The target was UDP-4-amino-4,6-dideoxy-N-acetyl-beta-L-altrosamine N-acetyltransferase from Bacillaceae.

Target sequence: MMELRELTEEYLPIVLQWRNSDHVRFVMYNQDKISWEEHQSWFERISNNPAHRVFLYFAEQKPLGLVQISEINKNHKRCYWGFYIGEKDAPKGSGTKMGQLAIDKMFSDLQMNKICAEVMETNKISLAYHKKLGFEREGLFKQHIKNGDSYLNVVTMALLRENWKG

Starting nanobody binder, numbered sequentially: QVQLVESGGGLVQPGGSLRLSCAASGFSLDIYGLYWVRQAPGKGPEWLSHMSRDGETTKYTDSVKGRFTISRDNAKNTLYLQMNSLKPDDTAVYYCVAEDVLDFELSYWGQGTQVTVSS

Predicted structure:
Amino acid sequence: MMELRELTEEYLPIVLQWRNSDHVRFVMYNQDKISWEEHQSWFERISNNPAHRVFLYFAEQKPLGLVQISEINKNHKRCYWGFYIGEKDAPKGSGTKMGQLAIDKMFSDLQMNKICAEVMETNKISLAYHKKLGFEREGLFKQHIKNGDSYLNVVTMALLRENWKG
Amino acid sequence: QVQLVESGGGLVQPGGSLRLSCAASGFSLDIYGLYWVRQAPGKGPEWLSHMSRDGETTKYTDSVKGRFTISRDNAKNTLYLQMNSLKPDDTAVYYCVAEDVLDFELSYWGQGTQVTVSS
């Protein structure tokens, strides 16, 4: 059985372990480890913001990954999403299944019309993953994020409900 | 370098008003989710208000809803908190917080500004 469950305090330790693991951390623009205090502050922040929902992906009662749905705008039926697979040894296809469940939730449970993603141009794996799920590129924010003495381009991508095949 | 500087705090009588400002440098505020948070002596942080990046969605905790208003001026790269009908319980250090857009666990904090509501 594969499902999404809303993040609760019980799972904060494993989520921190995931975020600080090499395979997650090194694809982040900020590659430094997160302290427990920063992690708790994040959980308090999202717990008080209904426009920001965080879910864990479970397979056979084991948490394997994380999905964030942010900037949920009920008037425009639009949101943003982000995600990662936390368990390094998760079964093949876990990322795709997690993505499918999350997209279904955003279009059905949350009644969204448009799902937006912002992906660092250098994150070729994430770009390919979004294309596989049916996202289309909408633009490029040139030099959008300053990082030290350089700048990062951000690709904007989106999936419309009418184009989602389930 | 992301830098946030709060100002506008001070001593005010119950029922009074204050407007807090949070000036940003090194980045544009409109690419971050924005929060006001306060911390009273001996208490944990209380997350008061949130504004989405596009400025279209705002949220308030019940204790301040109807009394406080979050707003942003993109031309001045400044976030505001208008505080009306202040109560002694509003006494705290107030911080503005910008949520990182690529790593949501990261946030950037200002130094804080003291608000004191004398009974």
């Amino acid at each position: 059985m594969m499902e999404l469950r809303e993040l609760t305090e019980e799972y904060l330790p494993i989520v921190l372990q995931w975020r600080n693991s090499d395979h997650v951390r090194f694809v982040m623009y900020n590659q430094d480890k997160i302290s427990w205090e920063e992690h708790q502050s994040w959980f308090e922040r999202i717990s008080n913001n209904p426009a920001h929902r965080v879910f864990l992906y479970f397979a056979e009662q084991k948490p394997l990954g994380l999905v964030q749905i942010s900037e949920i705008n009920k008037n425009h039926k639009r949101c943003y999403w982000g995600f990662y697979i936390g368990e390094k040894d998760a079964p093949k296809g876990s990322g795709t299944k997690m993505g499918q469940l999350a997209i279904d939730k955003m279009f059905s449970d949350l009644q969204m019309n448009k799902i937006c993603a912002e992906v660092m141009e250098t994150n070729k794996i994430s770009l390919a993953y979004h294309k596989k799920l049916g996202f289309e590129r909408e633009g490029l924010f040139k030099q959008h994020i300053k990082n030290g003495d350089s700048y990062l381009n951000v690709v904007t991508m989106a999936l419309l409900r009418e184009n989602w095949k389930g | 370098q992301v830098q946030l500087v709060e100002s506008g705090g001070g001593l005010v009588q119950p029922g009074g008003s204050l407007r807090l400002s949070c000036a940003a440098s090194g980045f544009s505020l409109d690419i971050y989710g924005l929060y006001w948070v306060r911390q009273a002596p001996g208490k944990g942080p209380e997350w008061l208000s949130h504004m989405s990046r596009d400025g279209e969605t705002t949220k308030y905790t019940d204790s301040v809803k109807g009394r406080f208003t979050i707003s942003r001026d993109n031309a001045k790269n400044t976030l505001y908190l208008q505080m009306n009908s202040l109560k002694p319980d509003d006494t705290a250090v107030y911080y503005c917080v910008a949520e990182d857009v690529l790593d949501f666990e990261l946030s950037y904090w200002g130094q804080g500004t003291q608000v004191t509501v004398s009974s």

All structures and binding effects here were computed, not measured.

## Variant 1: T57P

Binder T57, in CDR2, only grazed target N73. The T57P variant was predicted to gain considerable affinity and became the template, the design used for further edits. Proline made no lasting contact, and binder D100, L102 and Y108 lost contacts with target Y29. The contacts did not explain the gain, though proline may have stiffened the backbone.

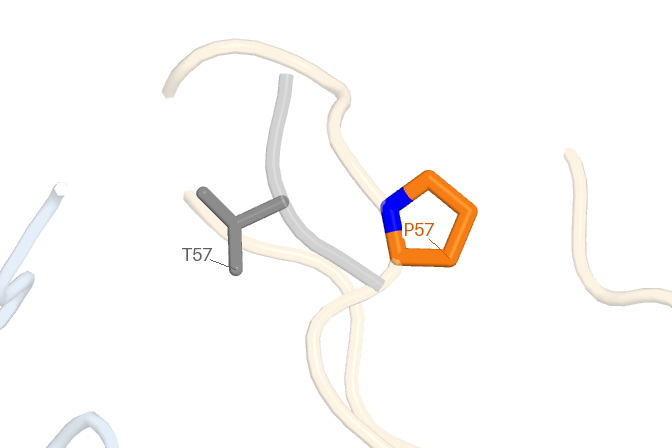
T57P is shown with no target residue near enough to draw; in close-ups, old side chains are gray, new ones orange and target residues blue. Throughout, dashed lines are the polar contacts of just the one model drawn; a bond that most other predictions lack is treated as absent in the text.

## Variant 2: E105V

In CDR3, E105 hydrogen-bonded to target H39 and rested against H39 and W42. E105V was expected to make binding much weaker and was discarded. No reliable pose emerged, perhaps because valine could not replace the hydrogen bond.

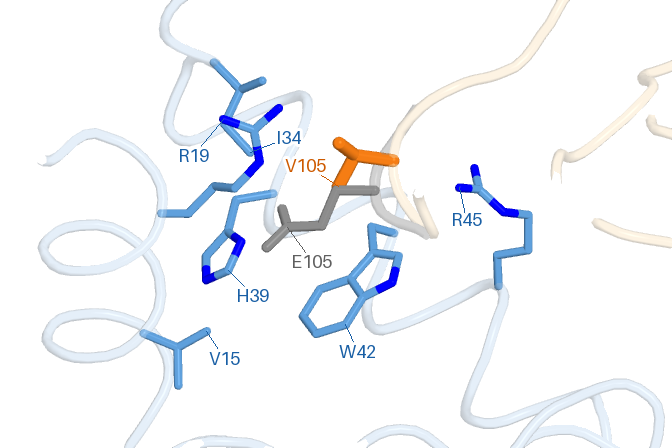
E105V is shown with target H39 and W42.

## Variant 3: D103Y

Binder D103 lay against target Y29 and hydrogen-bonded to the N30 backbone. With D103Y, predicted engagement fell far below the template's. Tyrosine reached target M28, Q68, G82 and F83, while binder Y35 and W47 lost contacts around target E44, N48 and N49. The bulky ring probably shifted the binder.

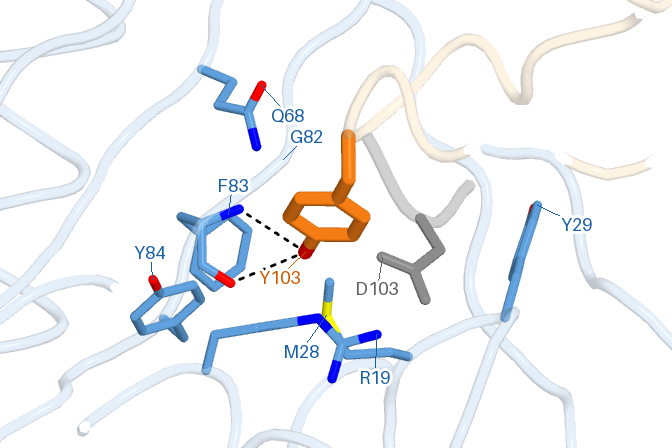
D103Y is shown with target M28, Y29, Q68 and F83.

## Variant 4: T58I/L102Y/E105G/S107A

Binder T58 skimmed target N49 to A51, L102 contacted E118 and I145, E105 bonded to H39, and S107 to R45. Computationally, the variant bound less well than the template. I58 met target P50 and A51, and Y102 met Y29 and E118, but G105 and A107 made only faint contact. The lost hydrogen bonds may have outweighed the new packing.

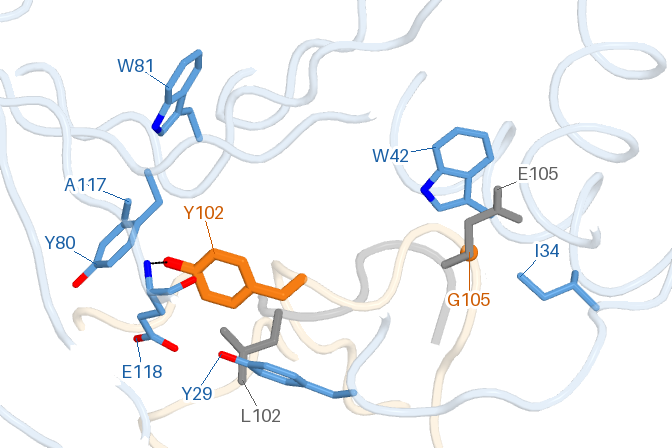
L102Y/E105G is shown with target Y29, W42 and E118.

## Variant 5: G33H/S52Y/D103G/L106I

Binder G33 and S52 brushed target E71, D103 held Y29 and N30, and L106 leaned on N30. The model estimated that these edits greatly diminished binding, and it found no dependable pose. Crowding near target E71 or losing the aspartate could have been responsible.

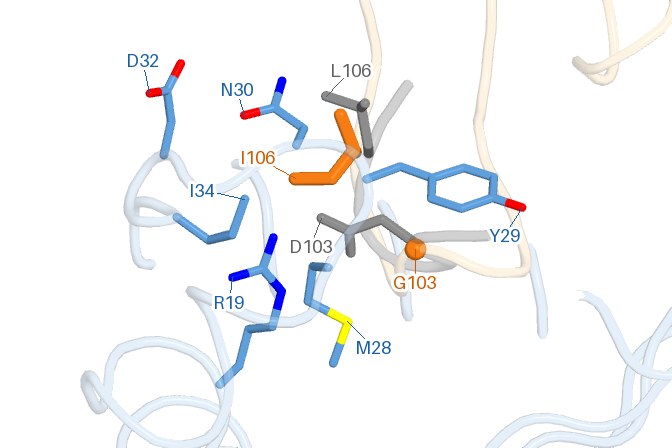
L106I/D103G is shown with target Y29, N30 and I34.

## Variant 6: I31R/G33S/Y35F/D100N

In CDR1, I31 had no stable contact, G33 grazed target E71, and Y35 lay against R45 and N49, hydrogen-bonding to the latter. CDR3's D100 touched target Y29. The combination seemed to help predicted binding and became the template.

S33 now bonded to target N49, F35 kept the ring's packing, and R31 and N100 lightly touched H144 and Y29, respectively. Binder W47 and K59 gained hydrogen bonds to target E44 and N48. Serine may have taken over the tyrosine hydroxyl's role, though no edit could be credited alone.

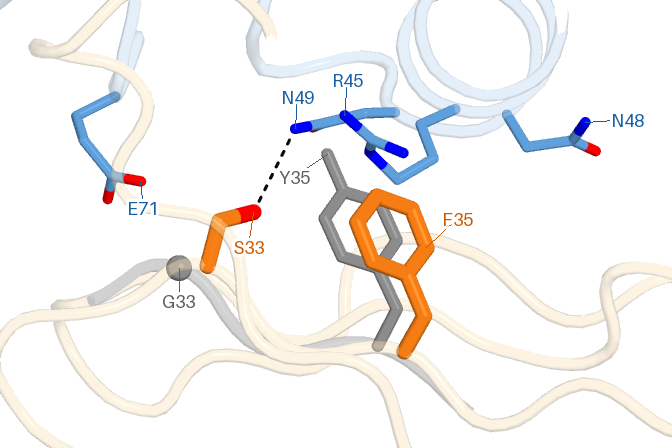
Y35F/G33S is shown with target R45, N48 and N49.

## Variant 7: S33G/F35R/R53L/N100S

Binder S33 and F35 held target N49, with F35 also against R45. R53 contacted target E71 and formed a salt bridge with E118, and N100 brushed Y29. This variant was predicted to lose much affinity and had no convincing pose. Removing the salt bridge and placing arginine beside the positive target R45 were both plausible causes.

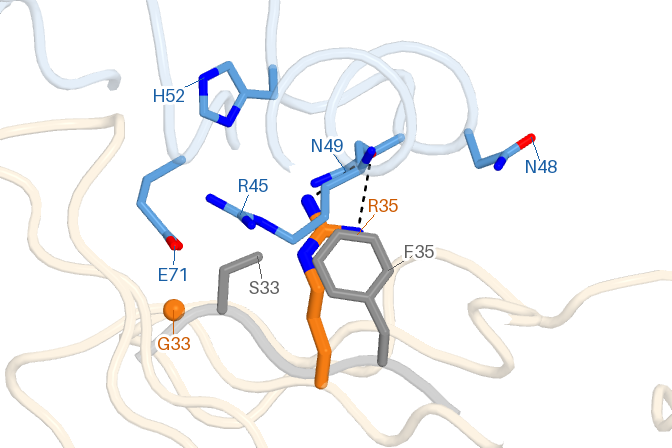
F35R/S33G is shown with target R45, N49 and E71.

## Variant 8: S52H

Binder S52 had only slight contact with target E71. There was reason to expect weaker binding from S52H, so the template stayed. Histidine pressed against target E71 and hydrogen-bonded to the backbone of E71 and I72. These added contacts did not explain the decline.

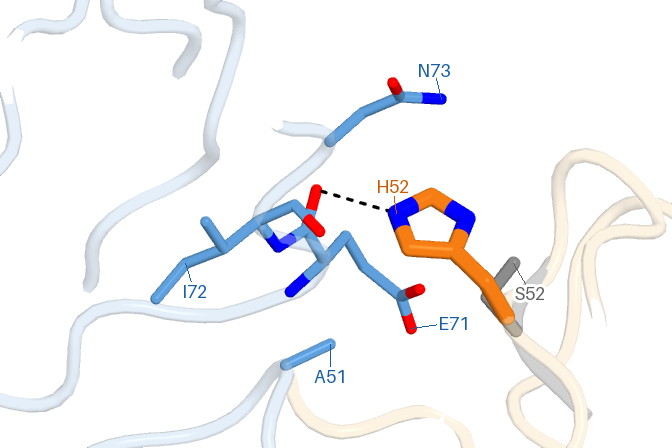
S52H is shown with target E71 and I72.

## Variant 9: E105V

In this template, E105 still engaged target H39 and W42, and its backbone bonded to R45. E105V sharply reduced predicted engagement. Valine kept W42 and the backbone bond and touched I34, but lost H39, while binder F104 lost its backbone bond to target R19. Greasy contact apparently could not replace glutamate's polar reach.

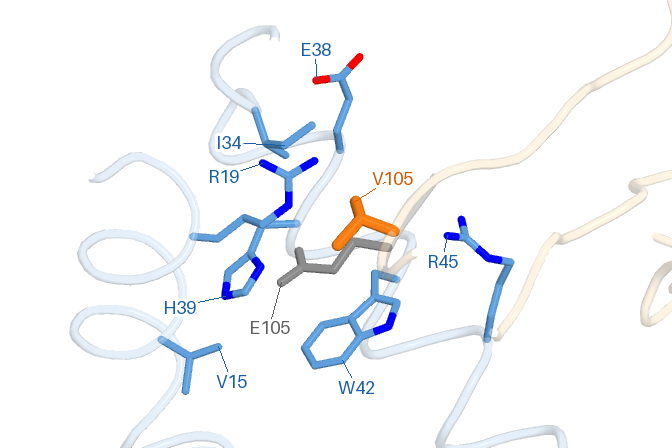
E105V is shown with target I34, H39, W42 and R45.

## Variant 10: E99K/L102T/F104G/L106F

Binder E99 formed a salt bridge with target R45, L102 touched Y80 and E118, and L106 touched N30 and I34. F104 nestled among target M28, L66, Q68, G82, F83 and Y84. In the computation, the variant bound far worse than the template, without a credible pose. Reversing the charge beside R45 or emptying the phenylalanine's pocket might each have sufficed.

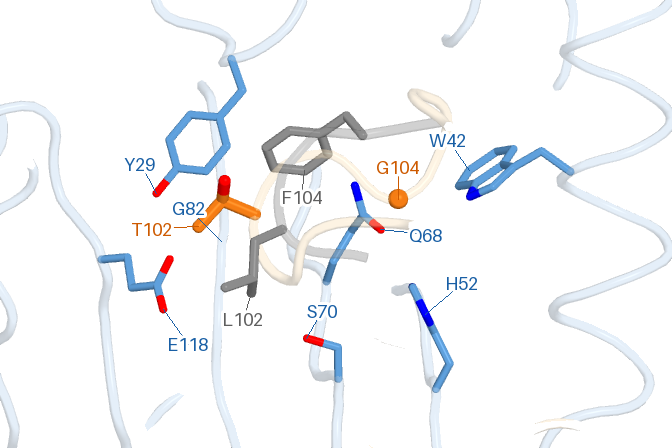
F104G/L102T is shown with target Q68, G82 and E118.

## Variant 11: L106P

Binder L106 rested on target N30 and I34. The model estimated that L106P boosted binding, and it was carried forward. Proline kept both partners, while binder D103 gained a backbone bond to target R19 and packing on N30, and E105 reached I34. Proline probably held CDR3 in a shape that suited its neighbors.

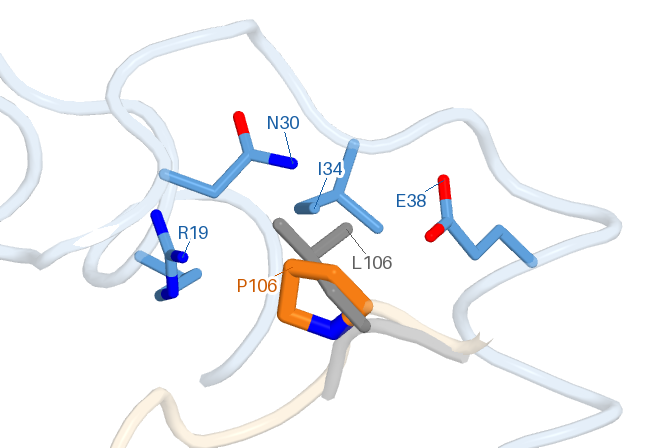
L106P is shown with target R19, N30 and I34.

## Variant 12: S107T

Binder S107 hydrogen-bonded to target R45. In the prediction, S107T seemed to hurt binding badly. Threonine traded that bond for a backbone bond to target E38. Binder S33 and F35 also lost target N49, and W47 lost its bond to E44. One extra methyl group may have displaced the binder along this helix.

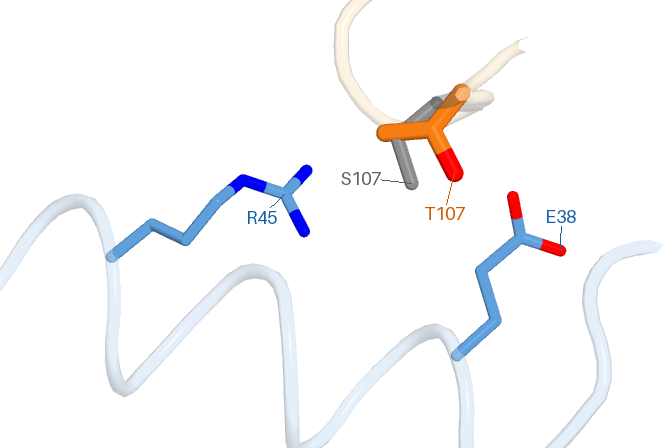
S107T is shown with target E38 and R45.

## Variant 13: E105I

Binder E105 now contacted target R19, I34, H39 and W42, retaining its bonds to H39 and R45. The E105I variant lost a great deal of predicted affinity. Like valine, isoleucine touched I34 and W42 and kept the backbone bond to R45, but missed H39. It also lost R19, suggesting that a carboxylate suited this partly positive site.

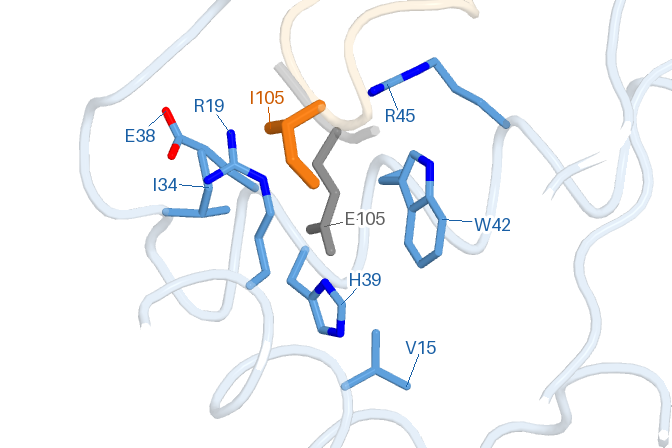
E105I is shown with target R19, I34, H39 and W42.

## Variant 14: F35K

Binder F35 lay against target R45 and N49. F35K was expected to weaken binding greatly, and no trustworthy pose was found. Lysine likely suffered both from lacking the flat ring and from repulsion by R45.

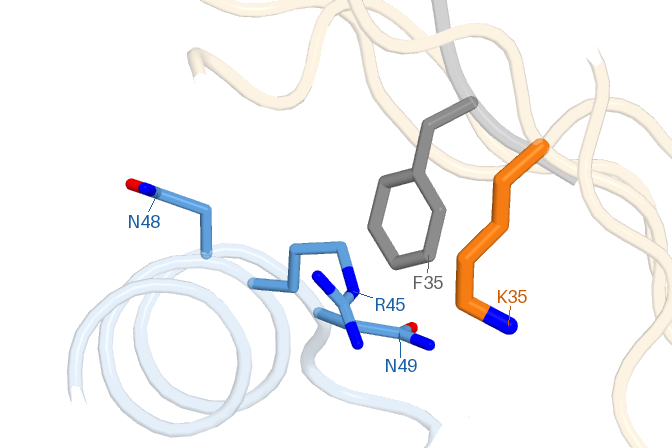
F35K is shown with target R45, N48 and N49.

## Variant 15: F35M/L102A/F104Y/S107N

Binder F35 and S107 engaged target R45, L102 touched E118, and F104 filled the pocket around L66 and Y84. Modelled engagement was far below the template's, with no settled pose. Tyrosine's hydroxyl may have fitted the pocket poorly, but the edits could not be separated.

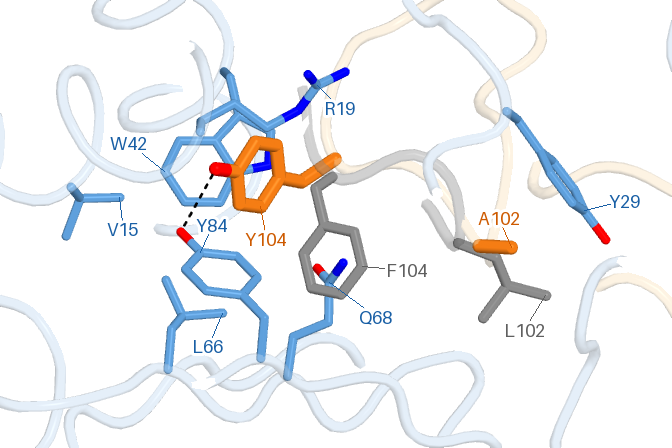
F104Y/L102A is shown with target L66, Q68 and Y84.

## Variant 16: F35L

The ring of binder F35 spanned target R45 and N49. Computationally, F35L bound less favorably than the template. Leucine kept R45 but lost N49, and binder S33 and K59 lost their bonds to target N49 and N48. The smaller side chain probably supported this patch less well.

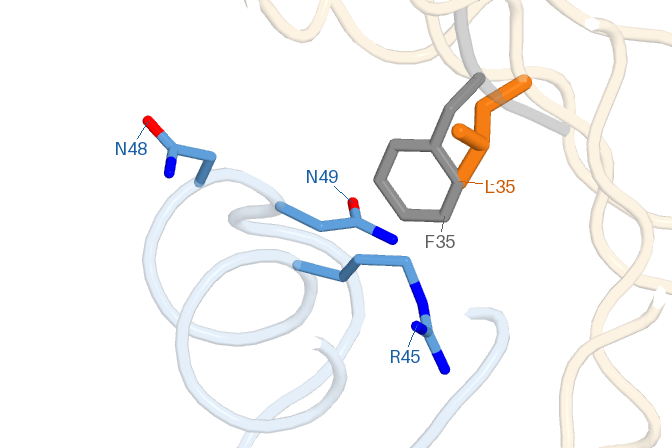
F35L is shown with target R45, N48 and N49.

## Variant 17: D54N

In CDR2, D54 hydrogen-bonded to target N73 and formed a salt bridge with R78. The model estimated that D54N diminished binding. Asparagine only grazed both residues. Since the two side chains are similar in size, the negative charge was probably what mattered.

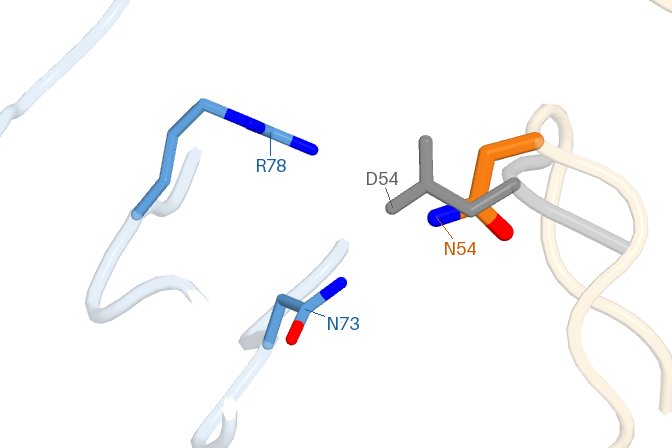
D54N is shown with target N73 and R78.

## What the predictions favored

The best design was variant 11, carrying I31R/G33S/Y35F/T57P/D100N/L106P. It had a confidently modelled interface and was predicted to bind far better than the start.

Final sequence: QVQLVESGGGLVQPGGSLRLSCAASGFSLDRYSLFWVRQAPGKGPEWLSHMSRDGEPTKYTDSVKGRFTISRDNAKNTLYLQMNSLKPDDTAVYYCVAENVLDFEPSYWGQGTQVTVSS

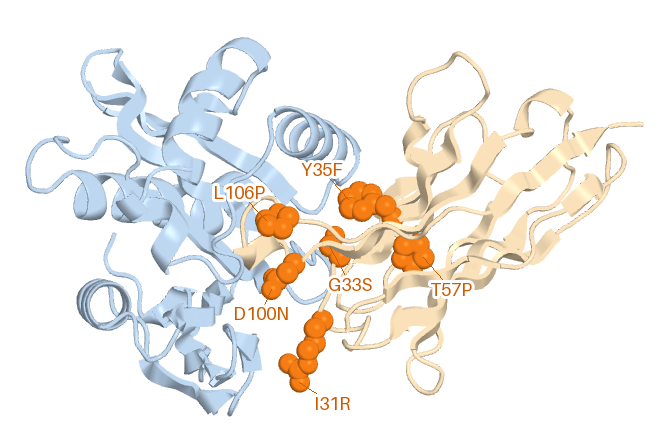
The final complex shows the target in pale blue, the binder in pale orange and the changed side chains as orange spheres.

Along the target helix from H39 to N48 and the adjoining N49, the predictions favored glutamate at binder position 105, serine at 107 and an aromatic ring at 35, with phenylalanine there paired with serine at 33. Binder W47, H50, K59 and E99 added contacts along this face. Elsewhere, the predictions favored aspartate at 103 against target Y29 and N30, aspartate at 54 against R78, and prolines at 57 and 106. Binder F104 in its pocket and R53 against target E118 also appeared to carry the interface, though neither was changed alone.

The predictions argued against branched hydrophobic residues at binder position 105, positive charge at 35, larger side chains at 52, 103 and 107, and neutralizing 54. Preserving polar partners and loop shape generally fared better than adding bulk.